# Mutating a minibinder against ubiquitin-related modifier 1 homolog

The target was ubiquitin-related modifier 1 homolog from Protostomia.

Target sequence: MKVTLGWQGGAEALFGNVRQRTVDLNDISCVTDDCKITDGANRTDESKSTDSRVWTLRRLLVWLKKDSGFLTGNEELFFSGDSIRNGVMVLVNDVDWELLGELDYQLEPDDSVIFISTLHGG

Starting minibinder sequence: GYEEYYRIRLNPGGELTAFYFKDESERDQARPVKIKNATIEEIRKRVYRLAKRRNMRVTMEPYYDEDGRLNYLFKLEKIEN

Modelled complex:
């Protein structure tokens, strides 16, 4: 499953001044700790495991912070725990994530997730 | 005038789809977002909460589209002092 991640409003400075990246979440599943833990030679077909195949925004943010290698700046300027700092908007295909259930939103193929830092939140 | 729109479409089987746009001429160009595990009542509450936080007035207009599907158009505009 491919998704596009974007950063705007100054957030791109925390991510190597990259405005956009396309990521294949299926490839991450193959290269992640799950692949290392399950021993790739004896990998079972876990098609029924919803956690390993479902990418919520919660899971995406944890991966983005810990495993992506994309974060180059101070994480406290973008993250608050395993969630997003209050000064950052999250849009999925231009829809505010608040409508979509925030961290519980389940990503779909070709979704665009844009993070916009707002230092002057209203 | 209104500055932002959310259109929520009720699909067969009860699934909701969200569309965001800034101009009614862009309505057919909006990318869909599937909404799982929420009723229209919950979505309405989320839109009103979002609007209140942004100091915006919101109205909701139900209507049936060309395919006979029920839609809810949320129209948002800034409250100016």
């Amino acid at each position: 499953m491919k998704v596009t991640l974007g950063w705007q409003g100054g957030a791109e400075a925390l991510f190597g001044n990259v405005r956009q990246r396309t990521v294949d979440l299926n490839d991450i599943s193959c290269v992640t700790d799950d692949c290392k833990i399950t021993d790739g030679a004896n990998r079972t077909d876990e098609s029924k495991s919803t956690d390993s195949r479902v990418w919520t925004l919660r899971r995406l943010l944890v991966w983005l912070k810990k495993d992506s290698g994309f974060l180059t700046g101070n994480e406290e300027l973008f993250f608050s725990g395993d969630s997003i700092r209050n000064g950052v908007m999250v849009l999925v295909n231009d829809v505010d994530w608040e409508l979509l259930g925030e961290l519980d939103y389940q990503l779909e193929p070709d979704d665009s997730v844009i993070f916009i830092s707002t230092l002057h939140g209203g | 005038g209104y500055e932002e729109y959310y259109r929520i479409r009720l699909n067969p089987g009860g699934e909701l789809t969200a569309f965001y746009f800034k101009d009614e001429s862009e309505r057919d160009q909006a990318r869909p977002v599937k909404i799982k595990n929420a009723t229209i009542e919950e979505i309405r509450k989320r839109v009103y909460r979002l609007a209140k936080r942004r100091n915006m007035r919101v109205t909701m207009e139900p209507y049936y589209d060309e395919d006979g599907r029920l839609n809810y158009l949320f129209k948002l505009e800034k409250i100016e002092n």

All structures and binding effects here were predicted by a model, and experiments might show otherwise.

## Candidate 1: p.Tyr6Arg + p.Val47Arg

The predicted effect of p.Tyr6Arg + p.Val47Arg was strongly negative relative to the starting design, which remained the incumbent. Binder Tyr6 in strand 1 had rested against target Val95 and Leu99, and binder Val47 in helix 2 against the same leucine. The mutant could not be placed reliably. Burying charges against hydrophobic residues was probably costly, though neither mutation was tested alone.

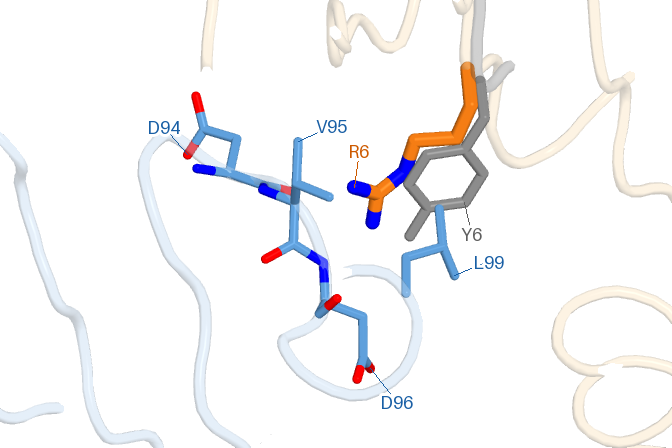
Close-up of p.Tyr6Arg overlaid on the earlier pose, with the old side chain gray, the new one orange, and target Asp94, Val95, Asp96 and Leu99 blue. Each close-up shows one of several predicted models, with close polar atoms joined by dashes; a bond that most other predictions lack is treated as absent in the text.

## Candidate 2: p.Arg46His

Mutation p.Arg46His was probably inferior by the score and was dropped. In binder helix 2, Arg46 had lain against target Leu99 and hydrogen-bonded to its backbone. Histidine still touched Leu99 but leaned on and bonded to target Glu98, possibly a poor exchange for the backbone bond.

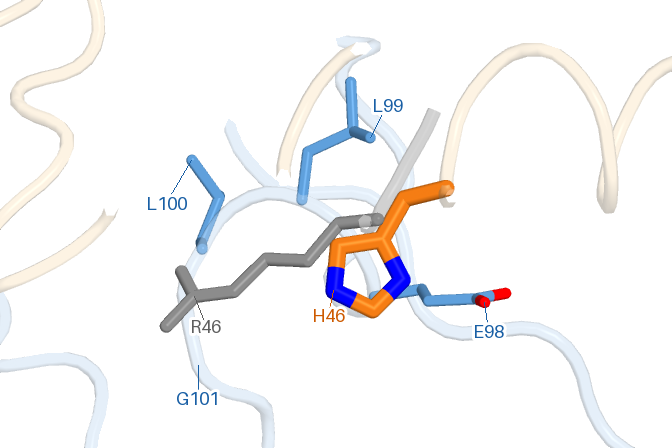
The p.Arg46His site with target Glu98, Leu99, Leu100 and Gly101.

## Candidate 3: p.Arg31Asn + p.Val33Met

Predicted affinity decreased sharply with p.Arg31Asn + p.Val33Met, so the incumbent stayed. Binder loop residue 31 lost its contact with target Asn93. In strand 3, Met33 met the same target residues as valine had (Val92, Asn93, Val95, Leu100 and Tyr105), but binder Ala18 parted from Val95. The longer methionine may have wedged the surfaces apart, although its contribution was not isolated.

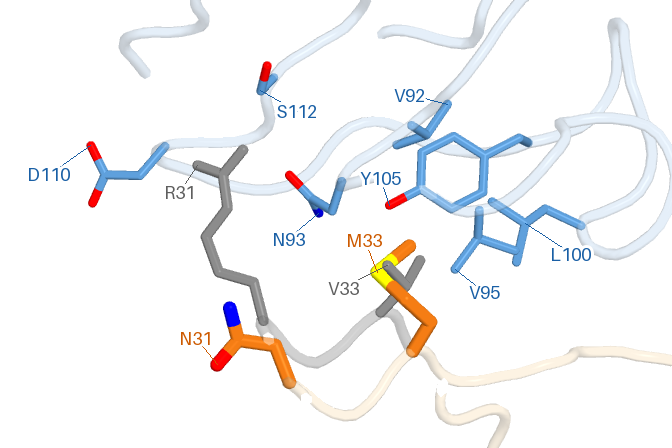
Mutations p.Arg31Asn + p.Val33Met near target Val92, Asn93, Val95, Leu100 and Tyr105.

## Candidate 4: p.Tyr20Ala

The computed effect of p.Tyr20Ala was roughly neutral, and it was not kept. Alanine in binder strand 2 still touched target Asp94 and Val95, suggesting that the aromatic ring added little.

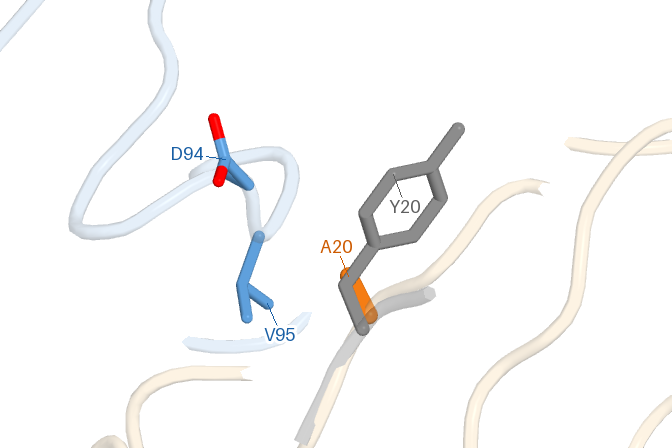
The p.Tyr20Ala site beside target Asp94 and Val95.

## Candidate 5: p.Ala18Tyr

Mutation p.Ala18Tyr was computed to be highly unfavorable and was discarded. Binder Ala18 in strand 2 had sat against target Val95, whereas tyrosine yielded no dependable complex. A space that suited a methyl group probably could not hold a ring.

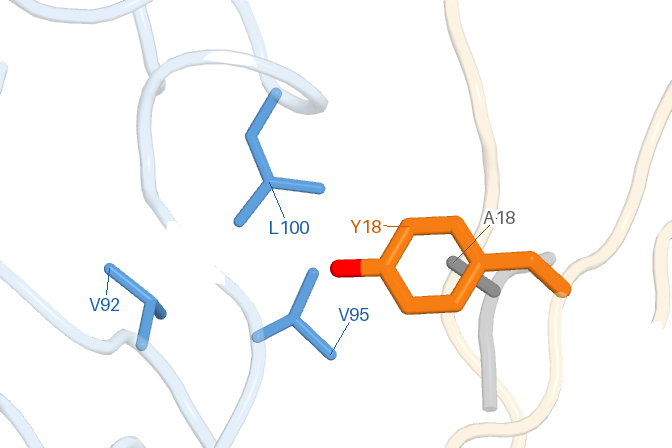
Close-up of p.Ala18Tyr with target Val92, Val95 and Leu100.

## Candidate 6: p.Ile35Gln + p.Arg46Lys

By the score, p.Ile35Gln + p.Arg46Lys was far inferior, and the incumbent stood. Binder Ile35 in strand 3 had covered target Leu100, while binder Arg46 bonded to the backbone of target Leu99. The mutant's placement was uncertain. A polar amide beside leucine, the loss of arginine's hydrogen-bonding geometry, or both could have been responsible.

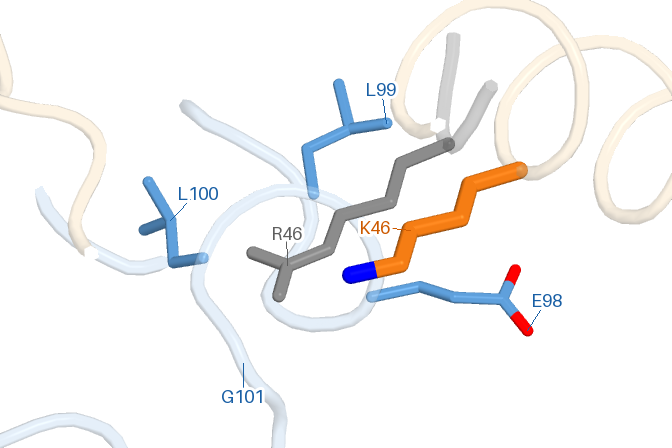
The p.Arg46Lys site with target Glu98, Leu99, Leu100 and Gly101.

## Candidate 7: p.Leu50Ser

With p.Leu50Ser, predicted affinity was about unchanged, and leucine was retained. Binder residue 50 in helix 2 traded packing against target Asp96 for a hydrogen bond to it. That aspartate switched its salt bridge from binder Arg54 to Arg53 and gained a backbone bond with binder Tyr6, while binder Arg49 settled against target Glu98. This polar edge seemed to accept alternative arrangements.

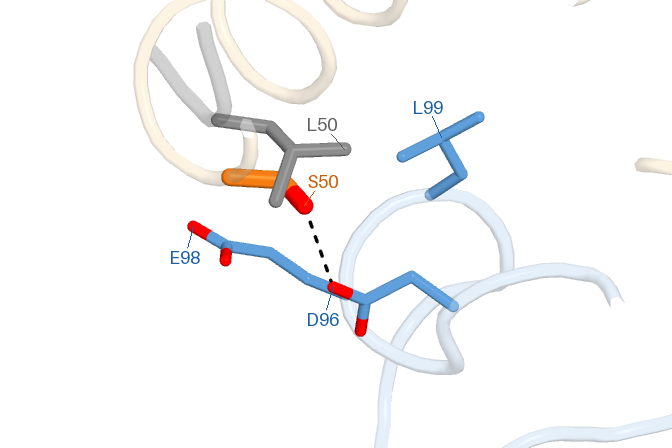
Mutation p.Leu50Ser beside target Asp96, Glu98 and Leu99.

## Candidate 8: p.Pro32Met

Mutation p.Pro32Met scored about level with the incumbent and did not replace it. This binder loop residue kept its backbone hydrogen bond to target Asn93, which may explain why the side chain mattered little.

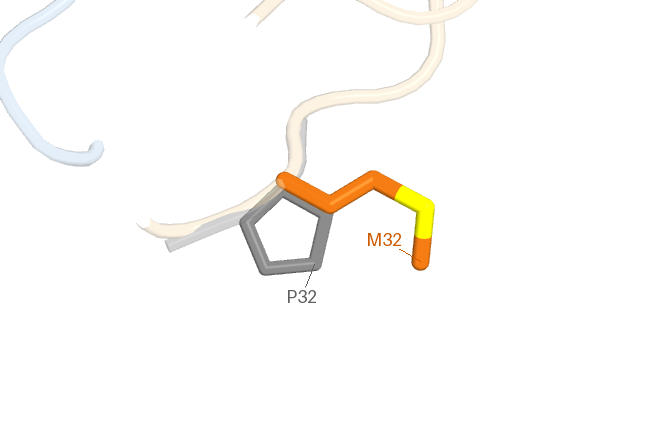
Close-up of p.Pro32Met, with no target residue near enough to draw.

## Candidate 9: p.Arg31Ala + p.Lys34Leu

The pair p.Arg31Ala + p.Lys34Leu had a negative predicted effect and was rejected. Binder Ala31 no longer reached target Asn93, while strand 3 residue 34 only grazed target Tyr105 and Glu108 before and after. The lost arginine contact was a plausible cause, but removing lysine's charge near Glu108 could also have mattered.

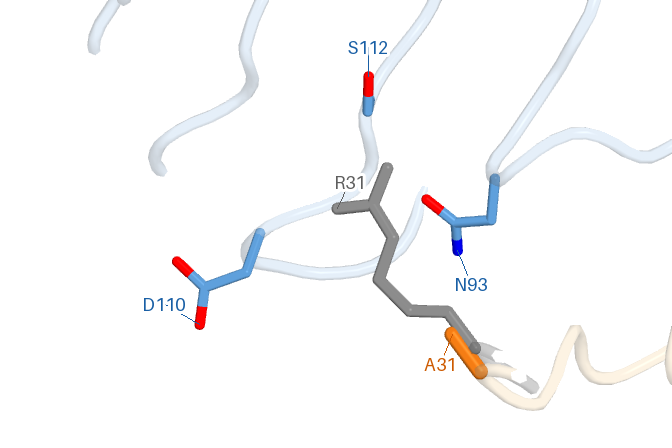
The p.Arg31Ala site with target Asn93, Asp110 and Ser112.

## Candidate 10: p.Lys36Arg + p.Glu61Thr

Predicted affinity increased with p.Lys36Arg + p.Glu61Thr, and this candidate became the incumbent. In a binder loop, Arg36 preserved lysine's salt bridge to target Glu108 and added packing and a hydrogen bond with target Gln106. Binder Tyr6 also bonded to the backbone of target Asp96. Binder residue 61 in strand 4 had no lasting target contact in either form. Arginine's broad guanidinium group, able to engage neighboring partners, was the likelier cause, though it was not tested separately.

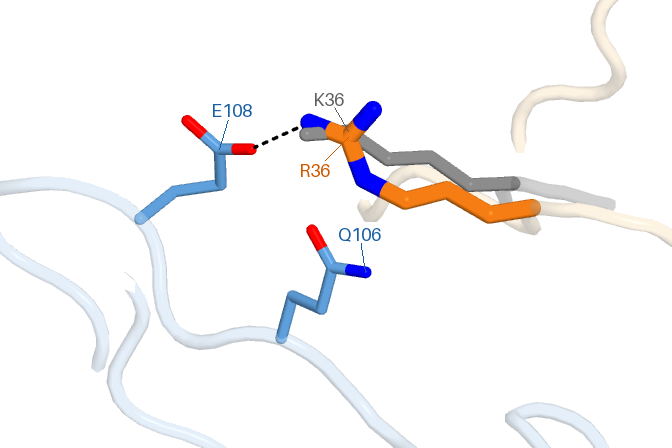
Mutation p.Lys36Arg beside target Gln106 and Glu108.

## Candidate 11: p.Arg46Tyr

Against the new incumbent, p.Arg46Tyr was computed to be very unfavorable and was dropped. Binder Arg46 had held target Leu99 through packing and a backbone hydrogen bond, and tyrosine gave no trustworthy bound structure. As with histidine, a rigid ring probably could not reproduce arginine's flexible reach.

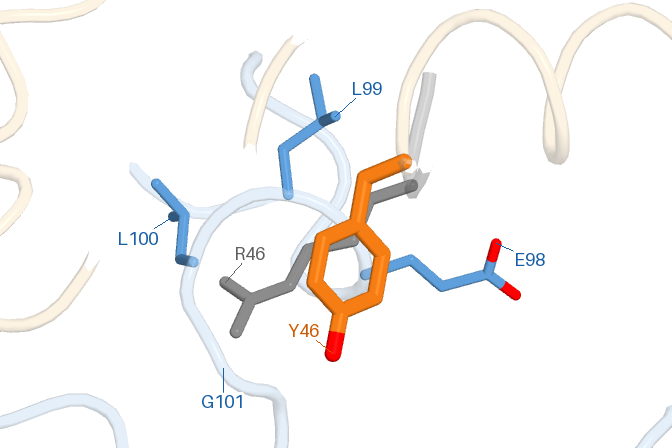
The p.Arg46Tyr site with target Glu98, Leu99, Leu100 and Gly101.

## Candidate 12: p.Val33Ala

Mutation p.Val33Ala was superior by the score and was carried into the incumbent. Binder Ala33 kept contact with target Val95 and Leu100 but gave up Val92, Asn93 and Tyr105, while binder Arg31 gained a salt bridge to target Asp94. The smaller side chain may have let the strand and adjoining loop seat better despite touching less. That reading also fitted the poor result of the pair containing methionine here.

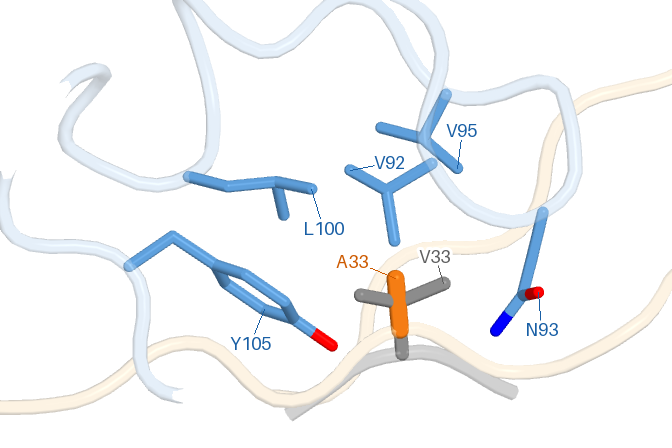
Close-up of p.Val33Ala with target Val92, Asn93, Val95, Leu100 and Tyr105.

## Candidate 13: p.Glu66Lys

The predicted effect of p.Glu66Lys was negligible, and the incumbent stayed. Neither residue at this binder loop position engaged the target steadily, so the charge reversal presumably had little to act on.

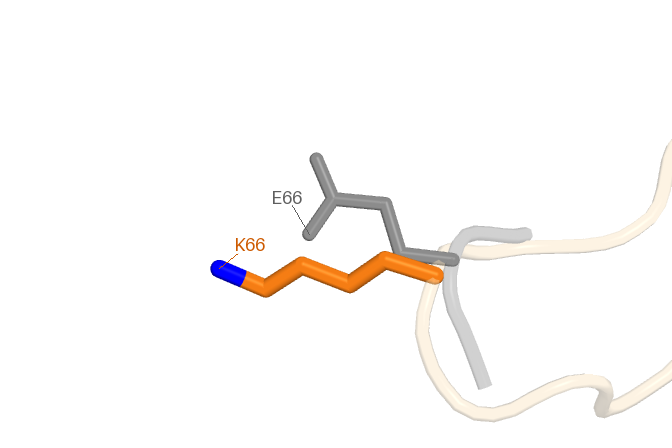
The p.Glu66Lys site, with no target residue within drawing range.

## Candidate 14: p.Ile43Lys

Under p.Ile43Lys, predicted affinity decreased steeply, so isoleucine was retained. Binder Ile43 in helix 2 had only brushed target Leu99, yet the mutant had no reliable binding position. So slight a contact did not explain the loss. Lysine may have put charge beside the hydrophobic patch or disturbed the binder's own packing.

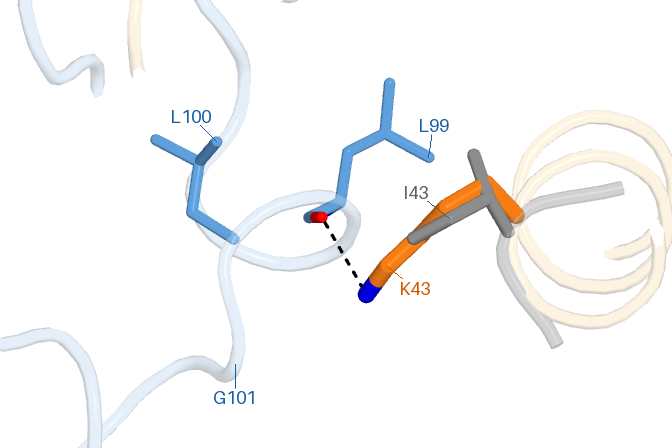
Mutation p.Ile43Lys near target Leu99, Leu100 and Gly101.

## Candidate 15: p.Arg44Lys

Mutation p.Arg44Lys was computed to be about neutral and was not adopted. It conserved the charge at a position in binder helix 2 that lacked persistent target contact either way.

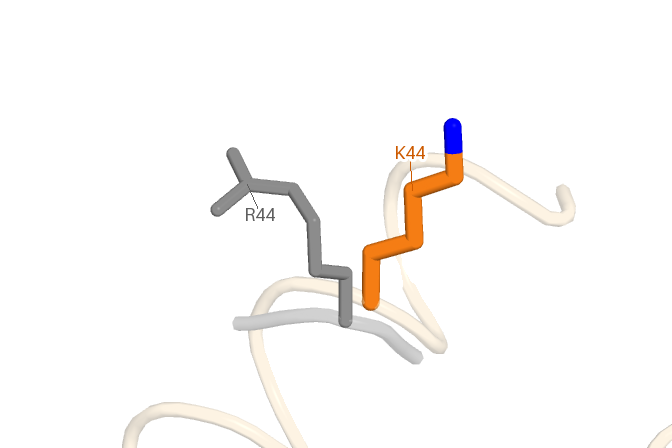
Close-up of p.Arg44Lys, with no target residue close enough to show.

## Candidate 16: p.Asn11Asp

Predicted affinity hardly moved with p.Asn11Asp, leaving the incumbent in place. Binder residue 11 in strand 1 formed no stable target contact before or after. Elsewhere, a salt bridge between binder Lys34 and target Glu108 disappeared at no evident cost.

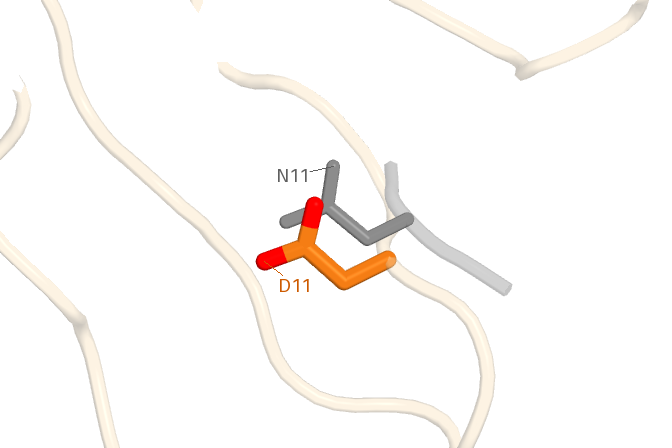
The p.Asn11Asp site, too far from the target for any of its residues to be drawn.

## Candidate 17: p.Glu80Pro

By the score, p.Glu80Pro was comparable to the incumbent and was set aside. Neither residue held on to the target, and the binder's terminal loop apparently tolerated proline's restricted backbone.

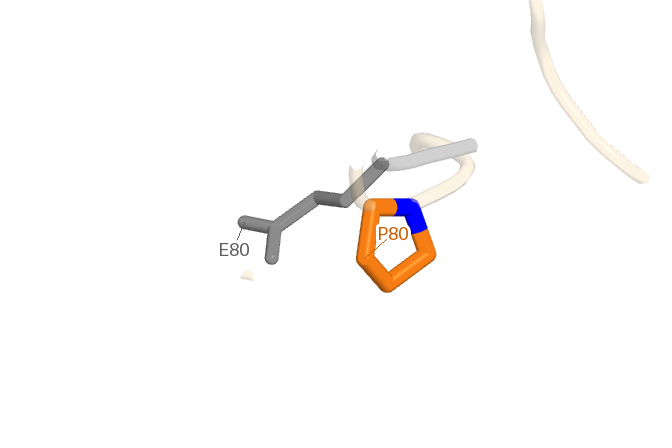
Close-up of p.Glu80Pro, with no target residue nearby to draw.

## Candidate 18: p.Arg7Leu + p.Arg54Lys

The pair p.Arg7Leu + p.Arg54Lys had an essentially neutral predicted effect and was not kept. Binder residue 7 in strand 1 remained without a steady target partner. In helix 2, Lys54 lost arginine's salt bridge to target Asp96, and binder Tyr6 lost its bond to that residue's backbone. These contacts seemed dispensable, unless the leucine compensated.

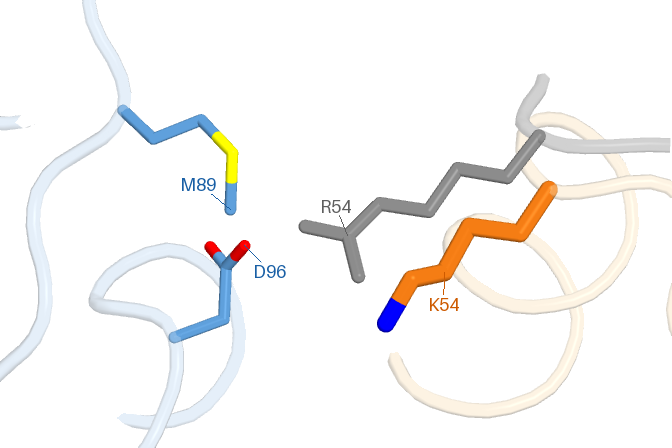
The p.Arg54Lys site with target Met89 and Asp96.

## The final design: p.Val33Ala + p.Lys36Arg + p.Glu61Thr

The best design was candidate 12, which carried p.Val33Ala + p.Lys36Arg + p.Glu61Thr. It was far superior to the start by the score, and its interface was predicted with confidence.

Final sequence: GYEEYYRIRLNPGGELTAFYFKDESERDQARPAKIRNATIEEIRKRVYRLAKRRNMRVTMTPYYDEDGRLNYLFKLEKIEN

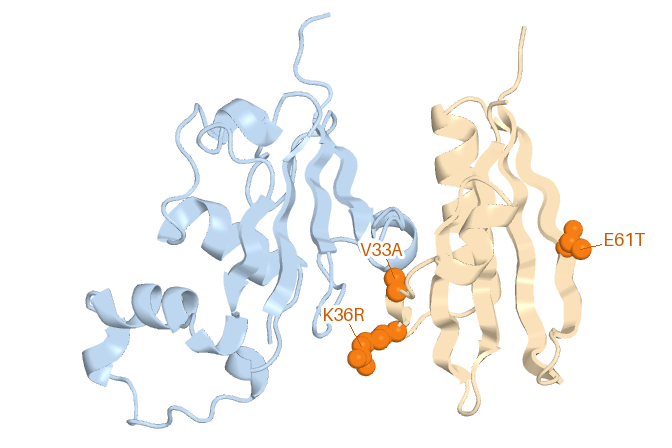
The whole final complex, with the target pale blue, the binder pale orange and side chains that differ from the start as orange spheres.

## What this target wants from a binder

The predictions favored close, largely nonpolar cover for target Val95, Leu99 and Leu100, supplied by binder Tyr6, Ile35 and Val47, with small alanines at positions 18 and 33. Around that patch they favored arginine at binder position 46 for the backbone of target Leu99. On the evidence of paired mutations, arginine also suited position 36, facing target Gln106 and Glu108, and position 31, facing target Asn93 and Asp94.

Binder Arg53 and Arg54 complemented target Glu98 and Asp96, although the Arg54 bridge appeared expendable. Binder positions 20, 32 and 50 tolerated the substitutions tried, and single mutations away from the interface made little computed difference. The predictions argued against rings at binder position 18 or 46 and lysine at 43. Less certainly, since these changes came in pairs, they also argued against charge at 6 and 47, extra bulk at 33 and a polar side chain at 35.